Interviewer: What surface of the target does this minibinder cover?

Designer: A largely hydrophobic patch of bacterial ketosteroid isomerase, formed by strands, helices and neighbouring loops. All structures and outcomes here are computed, not measured.

Interviewer: The target sequence is: MQSDEQEIRQLVDTWMRATKAGDIDTVLGLMADDVVFLVAGQPPMIGRSAFAAAAKAHPGGERPTFEGTSEIQEITVLGEWAFMWTRLSVVVTPPGGAPPMKRAGHTLPVLKKQNGKWVLARDANLLAPVPSQPRGGVISGTARG

The starting binder, our first baseline, is: MKFASEEERLRAAREDLEDQFPDYAARYDLDDPEEVYEAARLVVRIYGGFPGYFFTQFLRAVLEER

The predicted pose of the binder on its target:
Amino acid sequence: MQSDEQEIRQLVDTWMRATKAGDIDTVLGLMADDVVFLVAGQPPMIGRSAFAAAAKAHPGGERPTFEGTSEIQEITVLGEWAFMWTRLSVVVTPPGGAPPMKRAGHTLPVLKKQNGKWVLARDANLLAPVPSQPRGGVISGTARG
Amino acid sequence: MKFASEEERLRAAREDLEDQFPDYAARYDLDDPEEVYEAARLVVRIYGGFPGYFFTQFLRAVLEER
């Protein structure tokens, strides 16, 4: 049997591969039925059913492509619960030549072990857009210490 | 998602476009209400499928309330 940490790392790998493949059913199997997604700037998405409905509602036949890199920084396992934080970068490229959208930043997922299997219970997604060009040409060192 | 007025809805949509889709916000005159809706419709159309819907939920809600 893999360790809890190894299983959680495998969950992340499966999630990223399934998302790239557009395999919504695999992604649904990685989350609790009462999962909550908290995405910066967006209303909460509450429940696996809400995720499923949103994921399947796109009207077009072509879907955007997804490229993602998740670097797990730390995993803490506390019995049947775990939390981690990651460095995540994603690029979403729409069909038809529109420019890709890049978002990058951190996530703070909470996982629970349910019937011997780790699943996502909560996700805090703190990704922000990475503009294709710096806004107004501002040199970054002037605004922060 | 519910807004108290169309003015509040437009302001929130402008802020979301500027915060979450800066490259698109830069291409539109977001002081013009019709350009706010045009930008939102474009973003939802091209990014709103899986997995981009995570980033477009708010604008989708704005368009559905119109």

How does predicted affinity change with F55R?

Designer: It holds steady, so the baseline stays. In the binder's loop, F55 lies against target V39, M101 and R103. Arginine instead hydrogen-bonds to the backbone of target F37 and P43 in a shifted pose, perhaps an even trade.

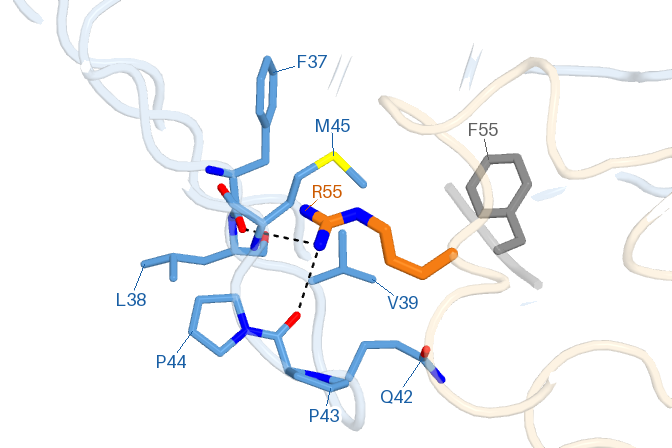
F55R near target F37, V39 and P43, with the old side chain gray, the new one orange and target residues blue. Only one of the repeated predictions is pictured each time, with dashes for its possible hydrogen bonds; the text counts only contacts that most of the models share.

Interviewer: With D16G+Y47F+Y53L, is binding tightened or loosened?

Designer: Loosened, by the look of the prediction. Both tyrosines had hydrogen bonds to the target backbone, while D16 only grazed the surface. The variant cannot be placed reliably, so the cause is unclear.

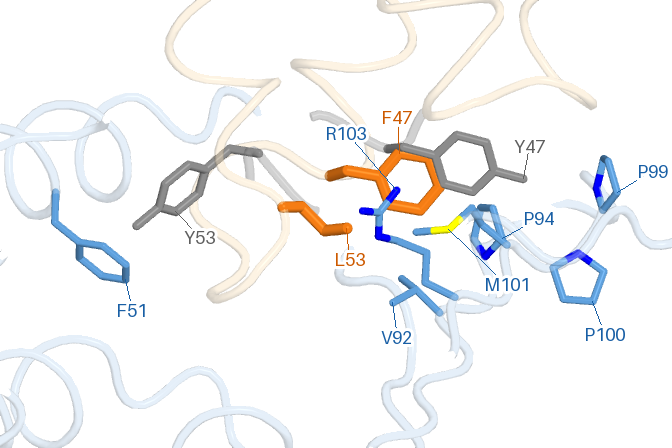
Y47F+Y53L near target F51, P94 and M101.

Interviewer: Does F55P improve affinity?

Designer: Yes, predicted affinity improves greatly, and this becomes the baseline. Proline rests on target Q42 and R103, and the pose shifts, adding hydrogen bonds from binder D16 to target Q42 and binder Q20 to target A40. Proline's restricted backbone may hold the loop in a better-fitting shape.

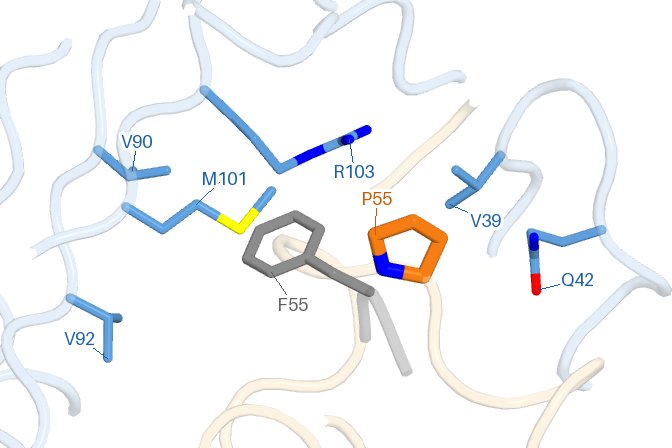
F55P near target V39, Q42 and R103.

Interviewer: Would Y53A+F54Y+P55A bind more weakly than the baseline, or more strongly?

Designer: Far more weakly, the prediction says. Position 53 leaves target W15, F66, L88 and V90, while 54 moves toward target F37 and F51 as the pose shifts. Lost bulk and lost loop rigidity could both contribute.

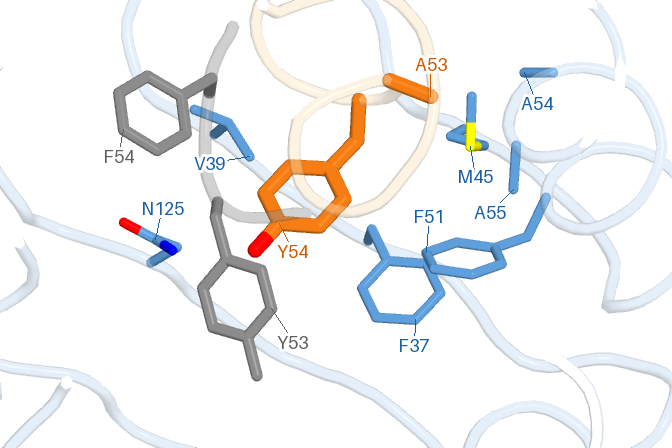
Y53A+F54Y near target F37, F51 and A54, with the old binder laid onto the new pose.

Interviewer: Describe the effect of R27M+E35R+F54I.

Designer: Predicted affinity holds steady. Isoleucine keeps target V92 and R103 but gives up V90 and M101. Binder M27 settles against target P99, and position 35 makes no lasting contact. A smaller hydrophobe at 54 seems tolerable in this company.

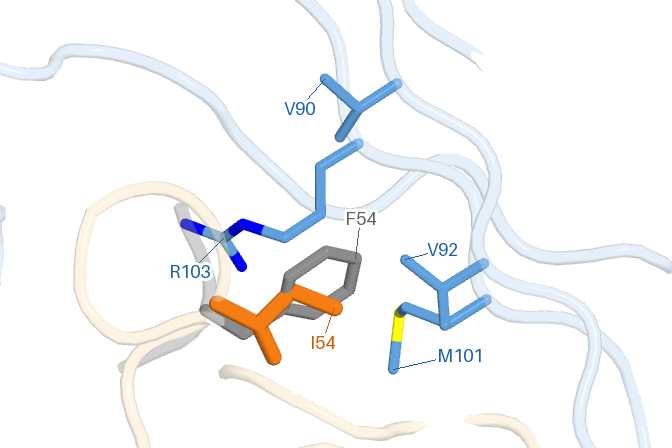
F54I near target V90, V92, M101 and R103.

Interviewer: Does D19A tighten or loosen binding?

Designer: Seemingly neither, as modelled. Both side chains, in the binder's first helix, merely brush target P129, so the charge probably matters little.

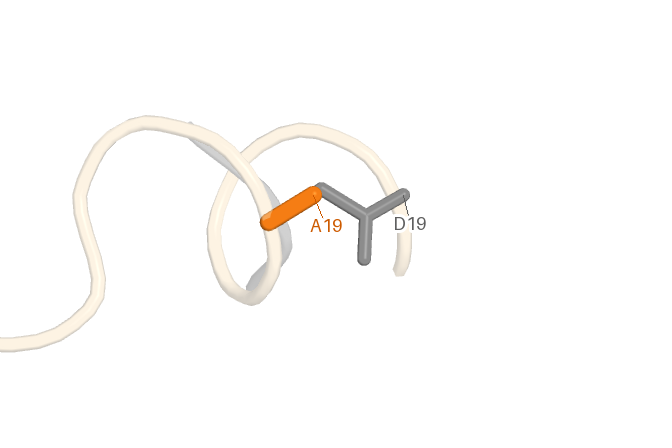
D19A, with no target residue close enough to be drawn.

Interviewer: Is affinity improved by F50I?

Designer: No, predicted affinity drops. This loop phenylalanine spans target T19, P64, F66 and V92, whereas isoleucine reaches only the last two. The broad ring apparently covers this patch better.

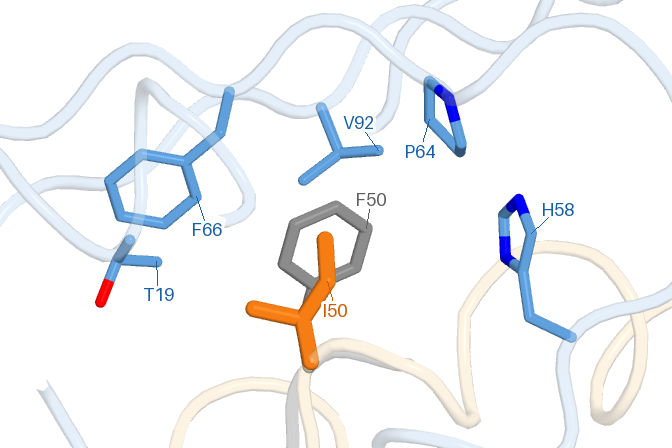
F50I near target T19, P64, F66 and V92.

Interviewer: Would Y53F make binding weaker or stronger?

Designer: Stronger, as predicted, and it joins the baseline. The loop residue loses a hydrogen bond to target W15 but now nestles against target W15, M16 and T19, keeping F66, L88 and V90. This greasy pocket seems to prefer a ring without a hydroxyl, which is costly to bury.

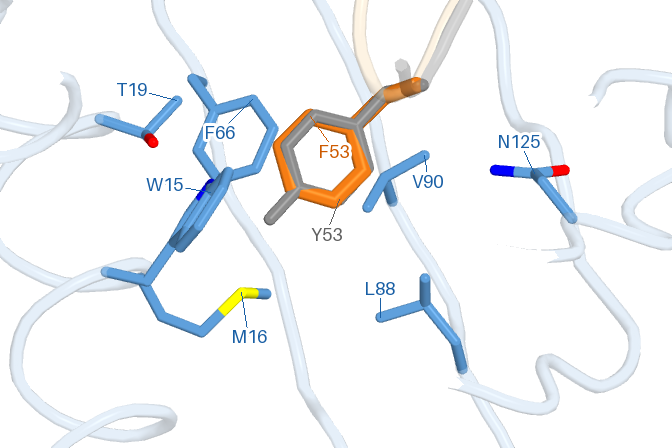
Y53F near target W15, M16, T19 and F66.

Interviewer: What happens with D19A+G52P+F58I?

Designer: Predicted affinity rises, and all three are carried forward. Position 52 exchanges a backbone hydrogen bond to target N125 for packing against target F37, and proline may stiffen the loop. In helix 4, I58 adds packing against target Q42. D19A was neutral alone, which points to the other two without separating them.

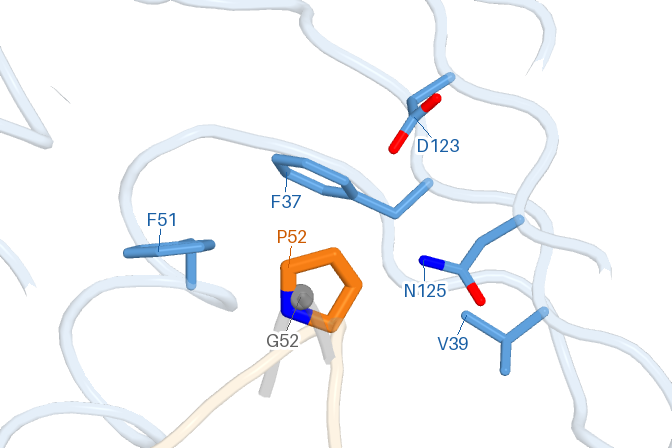
G52P near target F37, V39 and N125.

Interviewer: With Y47F, is binding tighter or looser?

Designer: Neither, by the computed result. Either ring in helix 3 lies against target V92 and M101, so the hydroxyl looks dispensable.

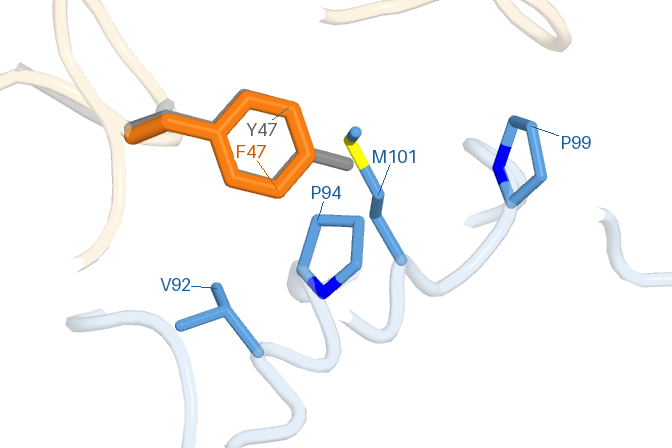
Y47F near target V92, P94 and M101.

Interviewer: Tell me whether F53P improves affinity.

Designer: No, predicted affinity drops sharply. Proline touches target F37 and F51, abandoning the pocket around target W15, F66 and L88. The backbone hydrogen bond to target R103 also goes. Rigidity apparently cannot replace a side chain that fills this pocket.

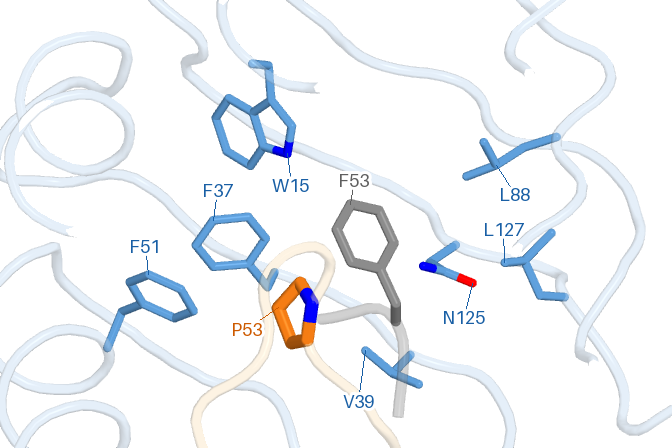
F53P near target W15, F37, F51 and L88.

Interviewer: Would Q20H+I46M+F54A be a weaker or stronger binder?

Designer: Weaker is the expectation. Histidine preserves glutamine's hydrogen bonds, but M46 loses target P64, and A54 keeps only target M101, giving up V90, V91, V92 and R103. That lost strand coverage is a plausible cause, though it is not isolated.

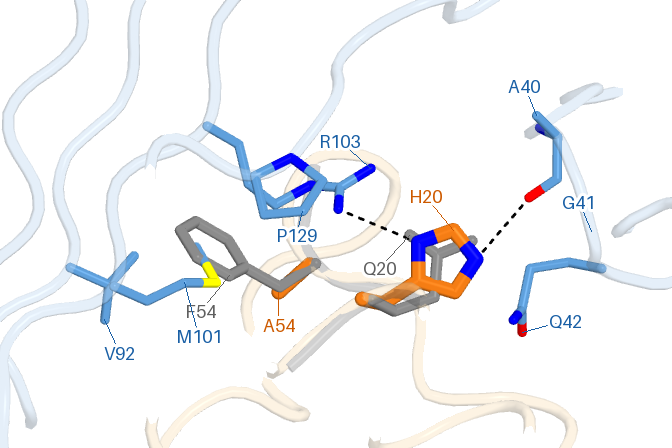
Q20H+F54A near target A40, V92, M101 and R103.

Interviewer: Describe the change from D16N.

Designer: Predicted affinity is about the same. This first-helix position loses its hydrogen bond to target Q42, suggesting that the bond contributes little.

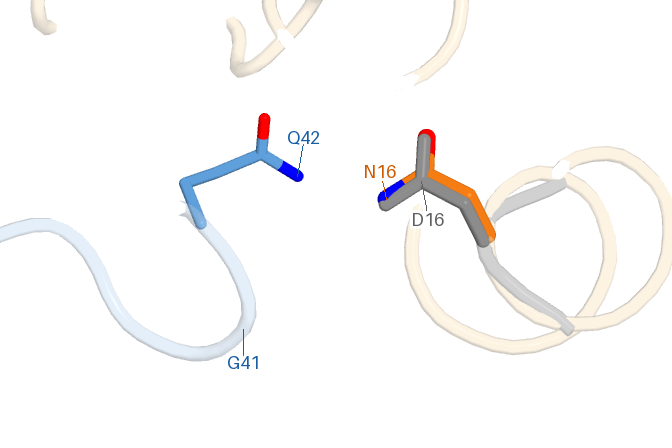
D16N near target G41 and Q42.

Interviewer: Does Q20M+G49R+F53L tighten binding or loosen it?

Designer: Seemingly neither, in the prediction. Methionine forfeits hydrogen bonds to target A40 and R103, and leucine fills less of the pocket. Binder R49 adds packing against target H58, R63 and P64, which may compensate despite bringing two positive charges together.

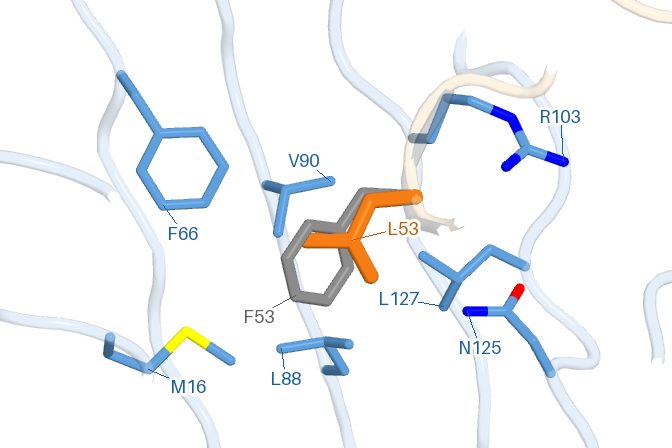
F53L near target M16, F66, L88 and V90.

Interviewer: Does A19V+F50W+R60V improve affinity?

Designer: No, computed affinity drops. Tryptophan adds target T19 and R63 to its contacts, and neither valine does much at the interface, but binder Q57 loses hydrogen bonds to target Q42 and P43. The larger ring might disturb the fit, or the valines might weaken their helices.

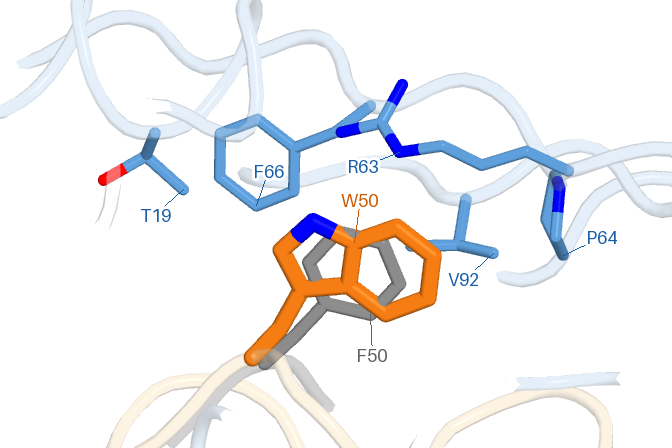
F50W near target T19, R63, P64 and F66.

Interviewer: Would I46E bind more weakly or more strongly?

Designer: Probably neither; the predictions are roughly equal. Glutamate in helix 3 loses target P64 but keeps target P94. Its charge can perhaps stay in water at the interface's edge.

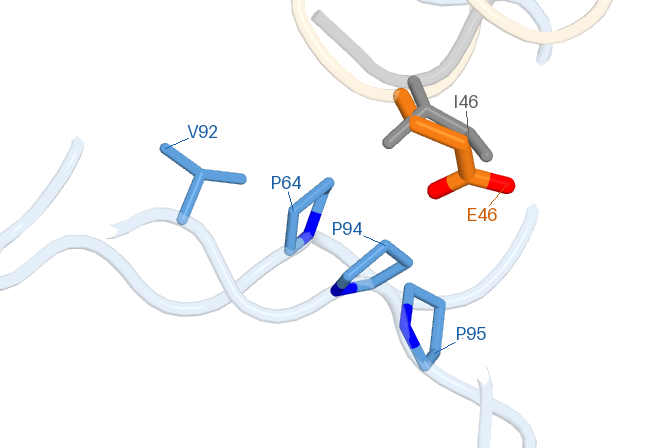
I46E near target P64 and P94.

Interviewer: How does predicted affinity respond to Q20R?

Designer: It falls steeply. From the first helix, glutamine bridges target R103 and the backbone of target A40. Arginine turns to target Q42 instead, and the pose shifts. Its length and repulsion from target R103 may be responsible.

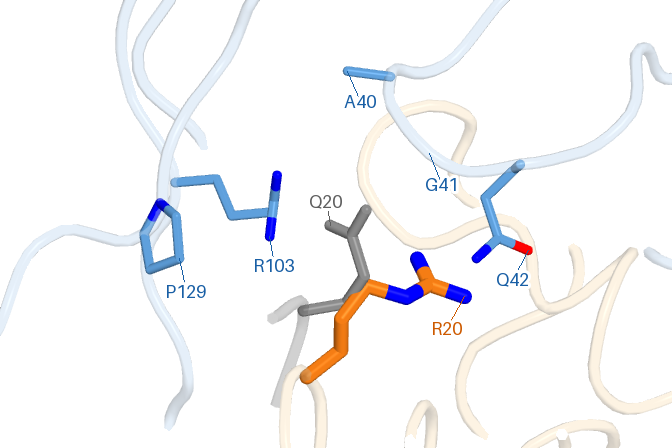
Q20R near target A40, Q42 and R103.

Interviewer: With R60P, is binding tightened or loosened?

Designer: Greatly loosened, as modelled. Arginine only skims target A54 and A57, yet with proline there, binder F50 loses target P64 and binder F53 loses target W15 and M16. Proline probably distorts helix 4 and displaces the preceding loop.

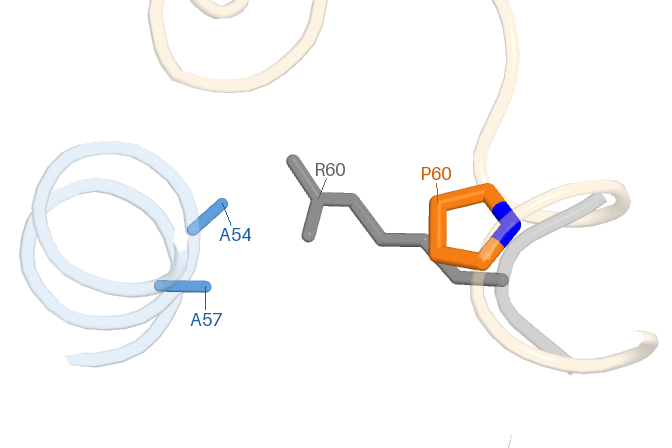
R60P near target A54 and A57.

Interviewer: Which design ranks best overall?

Designer: The one carrying D19A+G52P+Y53F+F55P+F58I, predicted to bind far better than the start, with a confidently modelled interface.

Its sequence is: MKFASEEERLRAAREDLEAQFPDYAARYDLDDPEEVYEAARLVVRIYGGFPPFFPTQILRAVLEER

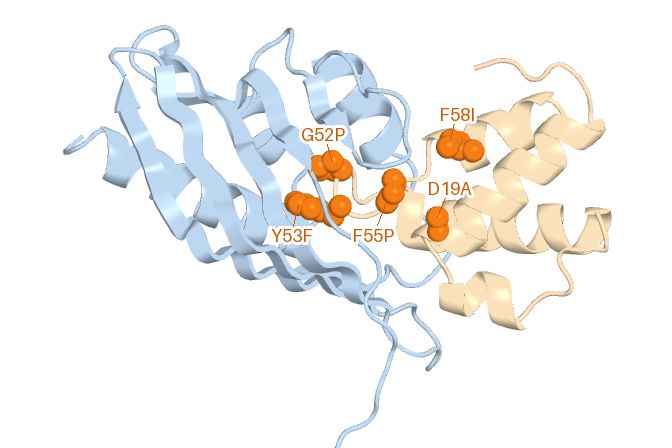
The final complex, target pale blue and binder pale orange, with side chains that differ from the start as orange spheres.

Interviewer: What does this target want from a binder?

Designer: The predictions favor a hydrophobic, proline-rich loop at binder positions 50 to 55. Phenylalanine suits 50, over target P64, F66 and V92, and also 53, in the pocket by target W15 and L88. Position 54 seems to need a sizeable hydrophobe against the strands. Proline is strongly favored at 55, and P52 and I58 do well together. Glutamine at 20 supplies polar links to target A40 and R103, though methionine passes in one combination, while 16, 19, 46 and 47 each tolerate a substitution. The predictions argue against isoleucine at 50, arginine at 20, and proline at 53 or 60, where it appears to empty a pocket or disrupt a helix.